User: The target is an ATPase dynein-related AAA domain-containing protein from unclassified Caudoviricetes.

Target sequence: MKEKILIIGRPGTGKTDLANVLAELMNYNLVEEVPSAQWLFVNAKPRTVYVSNSITRAEATVYLKDFTVIAVSNL

Starting nanobody, numbered sequentially along the chain: QWQLVESGGGLVQAGGSLRLSCTASGFTLSGRISGWYRQTAGNEREWVAFIFGEDDLLYADSVKGRFTISRDNAKNTVYLQMNSLKPEDTAVYYCATIISRGILFRAYWGQGTPVTVSS

Predicted complex (target, then binder):
């Protein structure tokens, strides 16, 4: 079962606001400024919400299959 | 105008099952983040399960393997199937959906449906 969330989108789309809402609702940790999809693949921890303005959906599909990936544009 | 209405709660024996429903009116649930929460007497509200978009599901450790969240887009309804119920599952269960206005997000809550699991 997936226990890691990644929120993606361009700067200024509300990612941080959504991340704070979800982290509080789920009692998850919140980590912003993630450097890359490859870094997350190696370093991600369970019960954590990650935020990135640079990771693309295509990269997440390749590297981050065990994440719940939320594109803010789809909300 | 907008409503989330929970139903399906009640009294059940330990080991039994219940199915909770949360029906939205005034807006659609498809594509949204929705979840179930519970509040026991004197305690804070704790999350139980989330559904993200179409198929991404997350569960609290205390309910994994026993509870299943699902959504029927045609009925605009989110479900919580609760199996192998225990007395510690006794709570008021709330449906919530994340809504947005511009770049701001918040949880929109139903009124709750009480569940009592007798030993």
């Amino acid at each position: 079962m997936k226990e890691k969330i990644l929120i993606i989108g361009r700067p200024g789309t509300g990612k941080t606001d959504l991340a704070n809402v979800l982290a509080e609702l789920m009692n998850y940790n919140l980590v912003e400024e993630v450097p890359s999809a490859q870094w997350l693949f190696v370093n991600a921890k369970p019960r954590t919400v990650y935020v990135s303005n640079s990771i693309t959906r295509a990269e997440a599909t390749v590297y981050l299959k065990d994440f719940t990936v939320i594109a803010v544009s789809n909300l | 105008q907008w409503q989330l209405v929970e139903s399906g709660g009640g009294l059940v024996q330990a080991g039994g099952s219940l199915r909770l429903s949360c029906t939205a009116s005034g807006f659609t649930l498809s594509g949204r983040i929705s979840g179930w929460y519970r509040q026991t007497a004197g305690n804070e509200r704790e999350w139980v399960a989330f559904i993200f978009g179409e198929d991404d599901l997350l569960y609290a450790d205390s309910v994994k393997g026993r509870f299943t969240i699902s959504r029927d887009n045609a009925k605009n309804t989110v479900y919580l199937q609760m199996n192998s119920l225990k007395p510690e599952d006794t709570a008021v269960y709330y449906c919530a959906t994340i809504i947005s206005r511009g770049i701001l997000f918040r949880a929109y809550w139903g009124q709750g449906t009480p569940v009592t699991v007798s030993s």

All structures and outcomes here are computed predictions, with no binding measured.

Gain, loss or no change from the binder mutation L58N?

Expert: No change is predicted. In CDR2, L58 rests against the target's K2, I5 and M26. Asparagine exchanges that packing for a hydrogen bond to the K2 backbone, apparently an even trade. The starting nanobody remains the template, the design on which the next candidate is built.

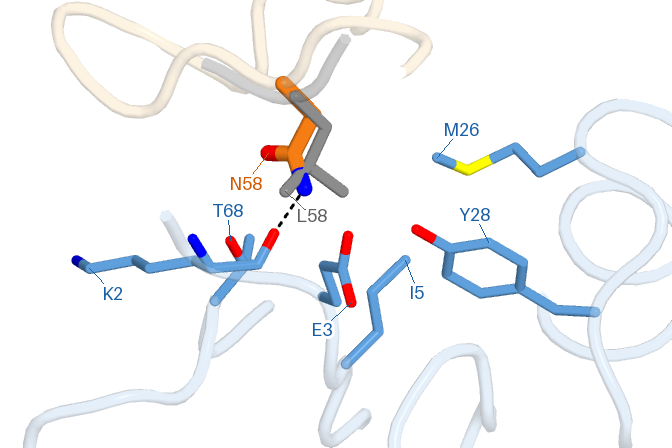
L58N near target K2, I5 and M26, with the old side chain gray, the new one orange and target residues blue. Here and below, any dashes link polar atoms that lie close in one sampled model; the text follows the consensus of the predictions, so the two can differ.

User: How does F105N alter the way the binder recognises the target?

Expert: Predicted recognition worsens. In CDR3, F105 lies against target G14, D17, L18, V72 and L75. Asparagine keeps the backbone hydrogen bond to D17 and also bonds it through its side chain, but packs only against L18. The polar gain probably cannot repay the lost hydrophobic burial.

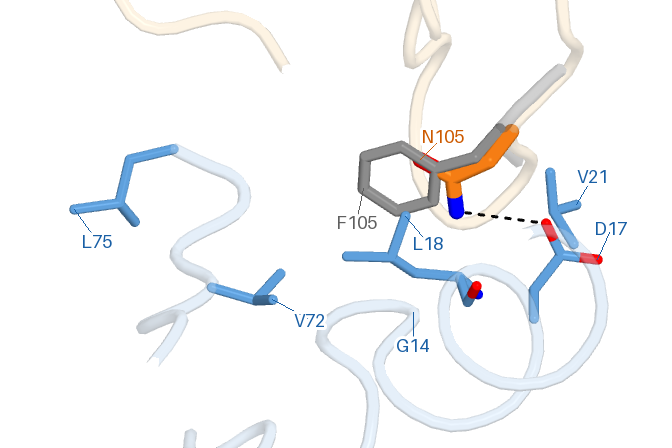
F105N with target D17, L18, V72 and L75.

User: What verdict would you give F50I for binding the target?

Expert: Favourable; predicted binding goes up. In CDR2, F50 touches the target's helix residues L25 and M26, while the smaller isoleucine meets only M26. The contacts do not explain the gain. This candidate becomes the template.

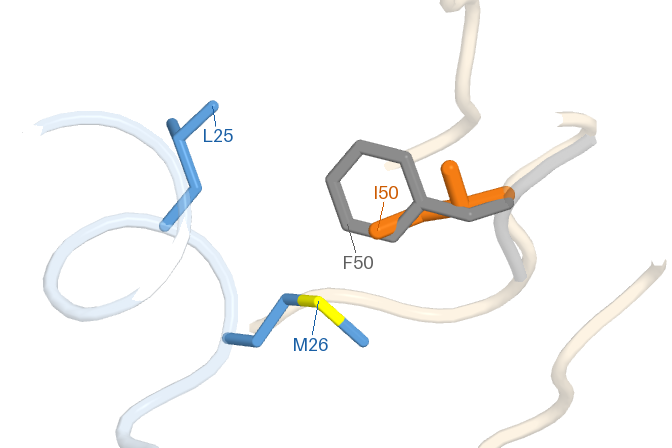
F50I beside target L25 and M26.

User: L58Q: good idea or bad idea for binding?

Expert: Good idea; modelled affinity rises. In this template, leucine touches target K2 and I5. Glutamine also reaches E3 and M26, and hydrogen bonds to the K4 backbone, Y28 and T68. An amide on a longer arm seems to suit this partly polar patch. Binder I33 loses target L22, but L58Q is carried forward.

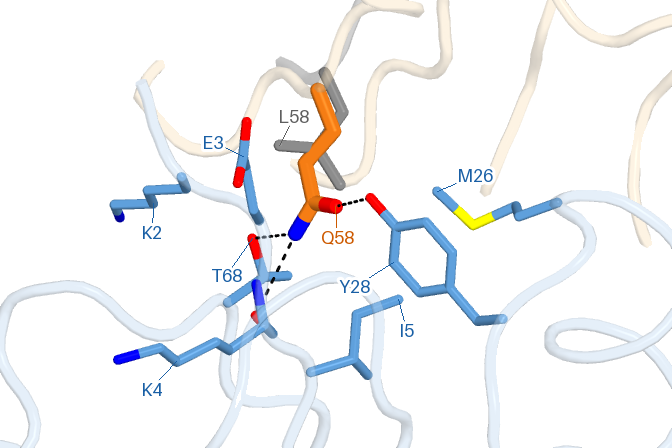
L58Q among target K2, K4, Y28 and T68.

User: Rate Q58N as positive, negative, or null for affinity.

Expert: Negative, most likely. Asparagine still bonds to target Y28 and picks up the K2 backbone, but gives up glutamine's packing and its bonds to K4 and T68. One methylene shorter, it probably cannot span the same partners. Q58 stays.

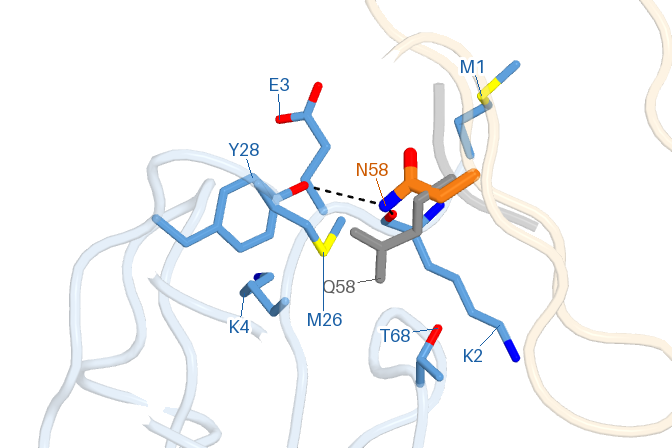
Q58N with target K2, K4, Y28 and T68.

User: Would you expect F52Y to loosen this binder's hold on the target?

Expert: Yes, the predicted hold loosens greatly. F52 in CDR2 nestles among target I5, L22, M26, T68 and I70. Tyrosine loses L22 and M26, and binder Q58 loses its bond to target K4. The added hydroxyl may be hard to accommodate in this largely nonpolar site.

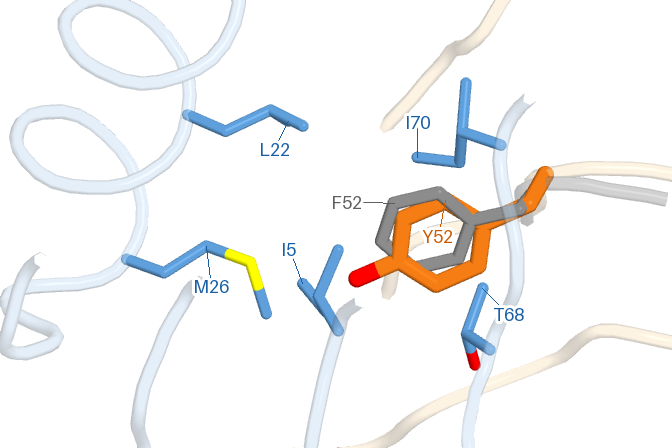
F52Y among target I5, L22, M26 and I70.

User: Gain, loss or no change from L57M with S100R?

Expert: A predicted gain. Binder residue 57 only grazes target K2 either way. S100 has no lasting contact, whereas arginine hydrogen bonds to the backbone of target T13, V72 and L75. Binder D56 also gains a bond to target T68. Arginine's reach is a plausible explanation, though the mutations are not separated here. Both enter the template.

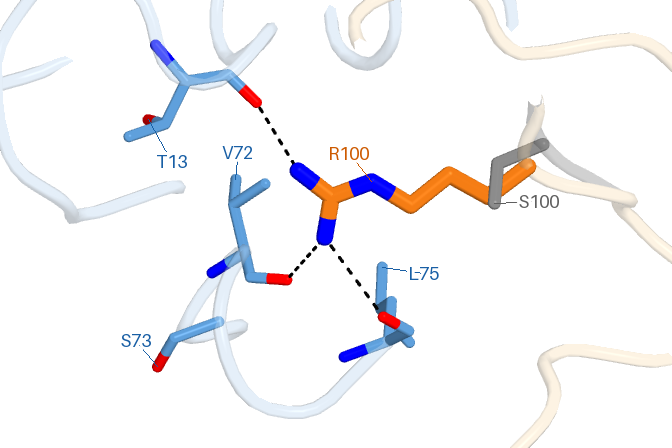
S100R with target T13, V72 and L75.

User: How does F52R alter recognition of the target?

Expert: Recognition is predicted to worsen. Arginine keeps target I70 and finds M1, but leaves I5, L22, M26 and T68. Binder W47 also loses its bond to the target's M26 backbone. Despite some new contacts nearby, a charged side chain seems a poor substitute for the nonpolar ring.

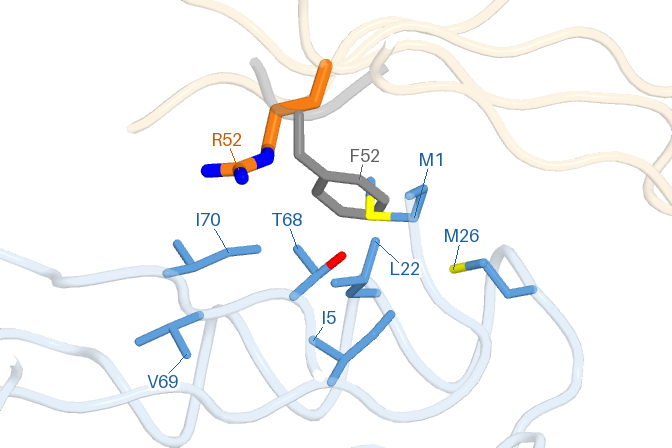
F52R near target M1, L22, M26 and I70.

User: What is your verdict on I98T together with F105V?

Expert: Very unfavourable; computed binding falls sharply. I98 in CDR3 leans on the target's helical leucines L18, L22 and L25, while threonine makes no stable contact. V105 retains target D17 and L18 and adds V21, but loses G14, V72 and L75. Binder R100 also loses its bonds to V72 and L75. Shrinking both side chains probably removes too much hydrophobic contact.

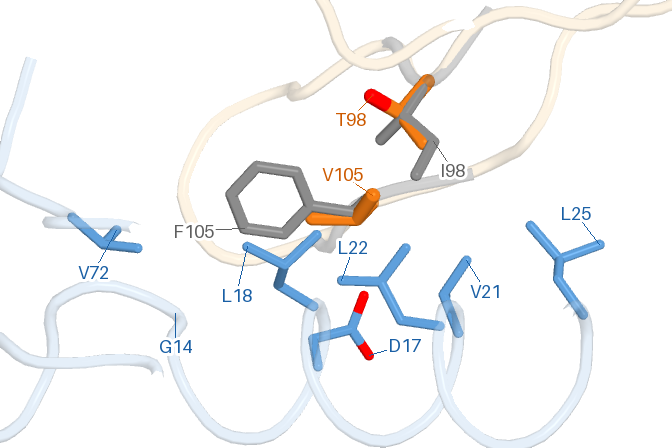
I98T and F105V with target D17, L18, L22 and L25.

User: Is L104N a good idea or a bad idea for binding?

Expert: Neither, really. Predicted binding holds steady. Leucine only brushes target D17, and asparagine sits more firmly against it with no evident benefit. The template keeps L104.

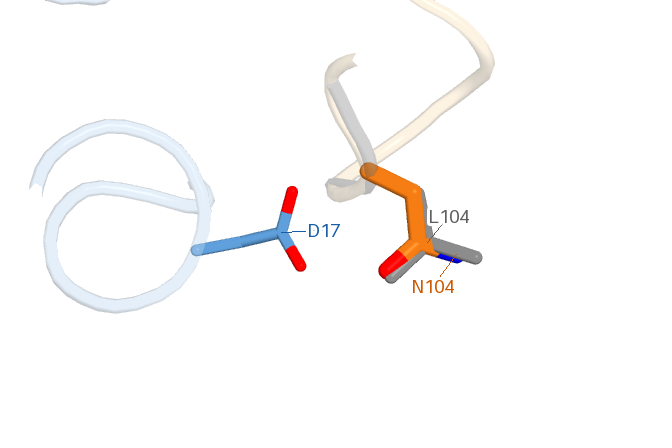
L104N beside target D17.

User: Rate L104F as positive, negative, or null for affinity.

Expert: Null, most likely. Phenylalanine also makes fuller contact with target D17, while binder I103 slips off target G14. With polar and aromatic replacements faring alike, position 104 looks peripheral. The template is unchanged.

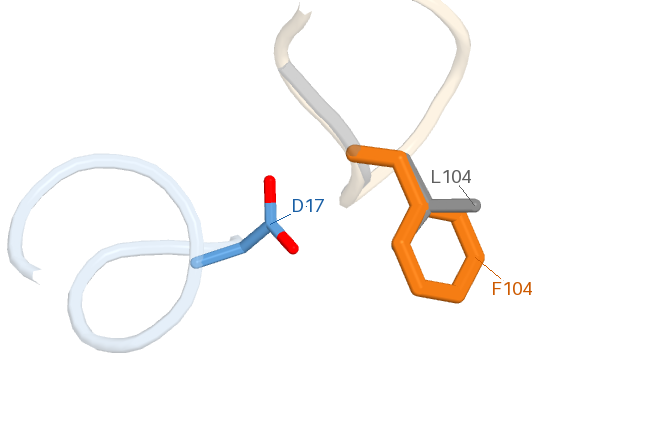
L104F beside target D17.

User: Would you expect F105I to loosen the hold?

Expert: Yes, it loosens in the prediction. Of the ring's target partners, isoleucine retains only L18, and the backbone hydrogen bond to D17 disappears. Binder I33 and R100 both lose target L75. Hydrophobicity alone seems insufficient without the ring's size and shape.

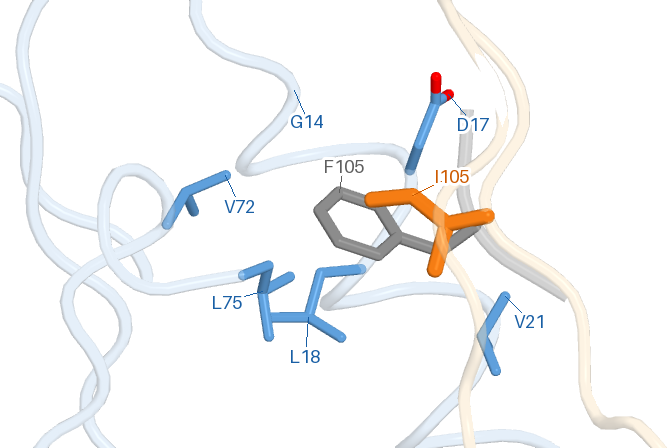
F105I with target D17, L18, V72 and L75.

User: Gain, loss or no change from F52I plus D56T?

Expert: A large predicted loss. I52 keeps target T68 and I70 but loses I5, L22 and M26. T56 still touches target T68, but lacks aspartate's hydrogen bond to it and the salt bridge to K2. Binder W47 and Q58 lose bonds to the target backbone too. Reduced packing and the missing charge may both contribute.

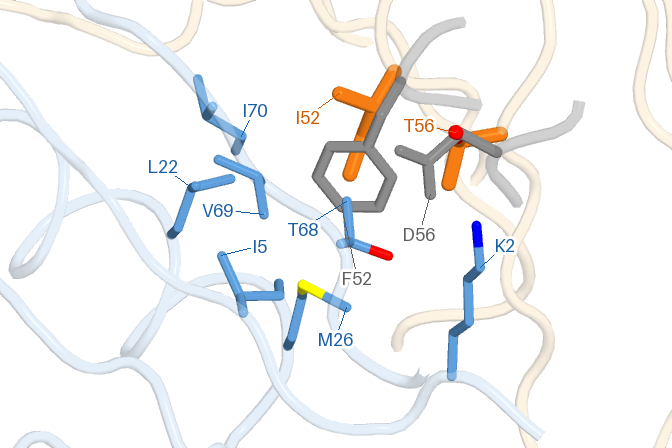
F52I and D56T among target K2, M26, T68 and I70.

User: How do Q58V and I103Q together alter recognition?

Expert: Modelled recognition worsens. Valine touches only target M26 and cannot make glutamine's side-chain hydrogen bonds. In CDR3, I103 lies along target T13 and G14, while Q103 meets G12 and T13 and bonds to the G12 backbone. The losses at 58 are a plausible cause, but this pair cannot establish that.

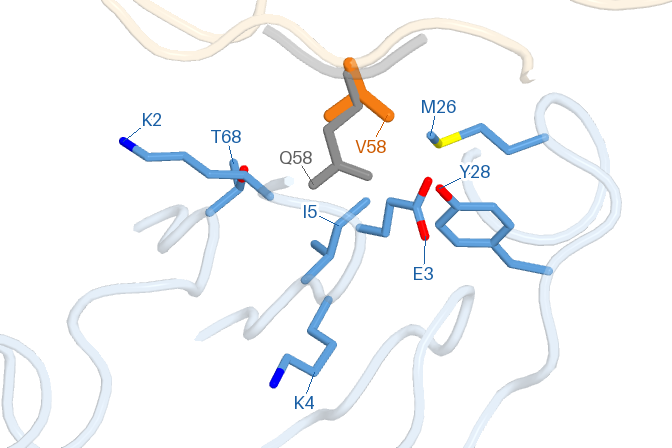
Q58V with target K4, M26, Y28 and T68.

User: What verdict would you give I103F?

Expert: Neutral; predicted binding is flat. Contact shifts along the target loop from T13 and G14 to G12 and T13, and binder L104 settles against target D17. The loop seems to accept a ring without rewarding it, so the template keeps I103.

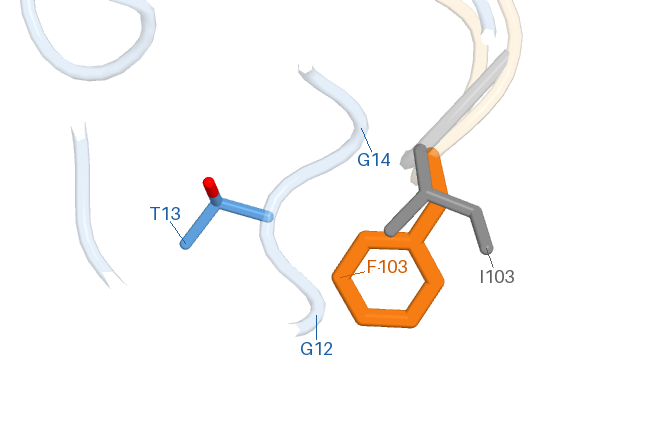
I103F along target G12, T13 and G14.

User: F105V alone: good idea or bad idea?

Expert: Bad idea; expected binding drops. Valine again holds target D17 and L18 and adds V21, but misses G14, V72 and L75, probably for lack of reach. The drop is milder than with I98T included, which suggests that I98 matters in its own right.

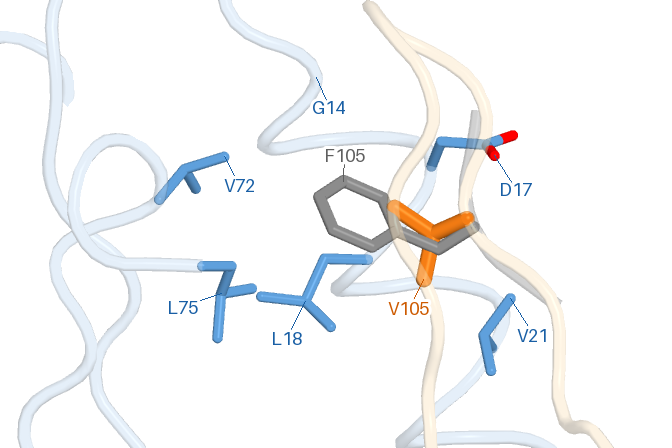
F105V with target D17, L18, V21 and V72.

User: Rate R100W as positive, negative, or null for affinity.

Expert: Negative, most likely. Tryptophan rests on target L75 but makes none of arginine's bonds to the T13, V72 and L75 backbone. Binder I103 also comes away from target T13 and G14. This site appears to prefer a flexible hydrogen bond donor to aromatic bulk.

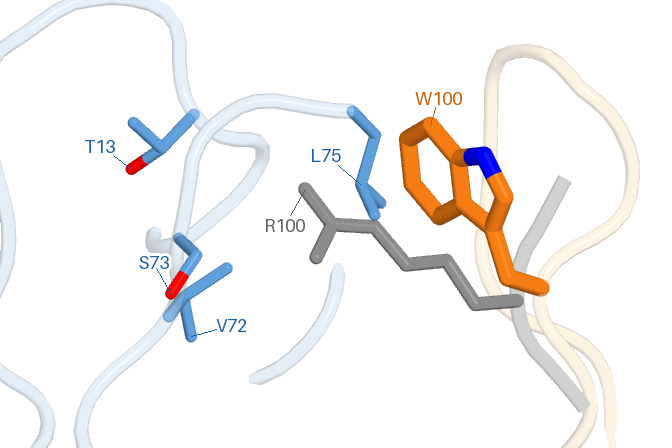
R100W near target T13, V72 and L75.

User: Would you expect E54S with Q58N to loosen the hold?

Expert: Yes, the modelled hold loosens. Binder E54 has no persistent contact, and serine merely skims target T68. N58 touches target M1 and bonds to the K2 backbone and Y28, but loses the bonds to K4 and T68. Q58N is unfavourable alone in an earlier template, so it may account for this result.

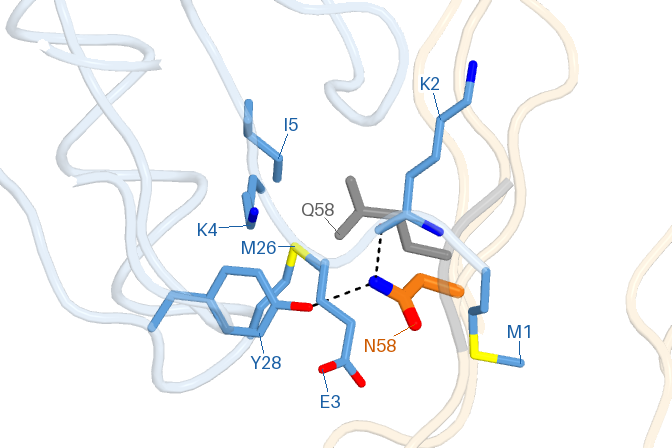
Q58N among target M1, K2, K4 and Y28.

User: Gain, loss or no change from R100I with F105M?

Expert: A predicted loss. I100 touches target L75 but cannot replace arginine's hydrogen bonds. M105 stays against target D17 and L18, losing G14, V72, L75 and the backbone bond to D17. Both changes resemble earlier losses at these positions, though their shares cannot be separated.

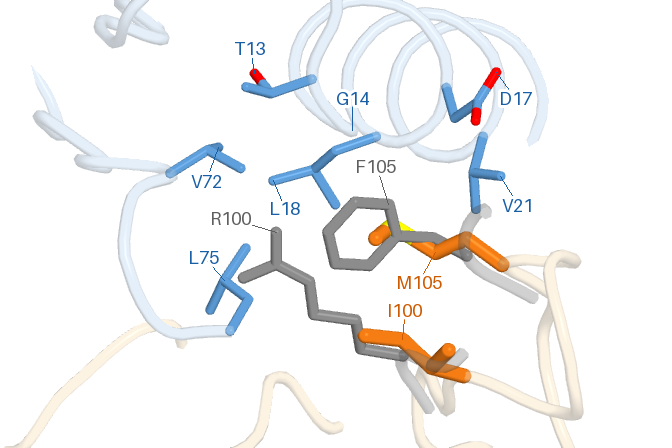
R100I and F105M with target T13, D17, L18, V72 and L75.

User: Which design comes out best overall?

Expert: The template carrying F50I, L57M, L58Q and S100R. It is predicted to bind far better than the starting nanobody, and its interface is modelled with confidence.

Its sequence: QWQLVESGGGLVQAGGSLRLSCTASGFTLSGRISGWYRQTAGNEREWVAIIFGEDDMQYADSVKGRFTISRDNAKNTVYLQMNSLKPEDTAVYYCATIIRRGILFRAYWGQGTPVTVSS

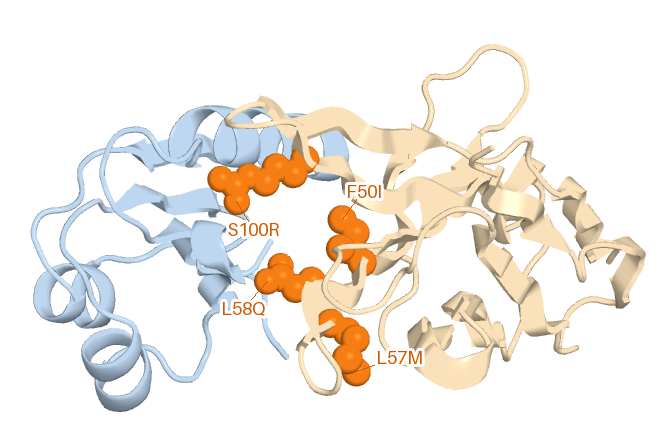
The whole final complex, with the target pale blue, the binder pale orange and side chains that differ from the start as orange spheres.

User: What does this target want from a binder?

Expert: The predictions favour a hydrophobic centre bordered by long polar side chains. Binder F52 covers the target patch around I5, L22, M26 and I70, and binder F105 spans target G14, D17, L18, V72 and L75. Every candidate that replaces either phenylalanine fares worse. Binder I98 appears to need a nonpolar side chain for the target's helical leucines, and isoleucine is preferred to phenylalanine at 50. The framework's Y37, W47 and W109 add contact around target L25 and M26, though they are never varied.

At the border, the predictions favour glutamine at binder position 58, reaching target K4, Y28 and T68, and arginine at 100, bonding to the target backbone. Binder D56 and its salt bridge to target K2 may be worth keeping, although it is only changed in a pair. Positions 103 and 104 tolerate the single substitutions tried without benefit, and the contribution of M57 is unresolved.

The changes to avoid, going by the predictions, are a hydroxyl or positive charge at 52, smaller or non-aromatic side chains at 105, shortening Q58, and trading the hydrogen bonds of R100 for hydrophobic bulk.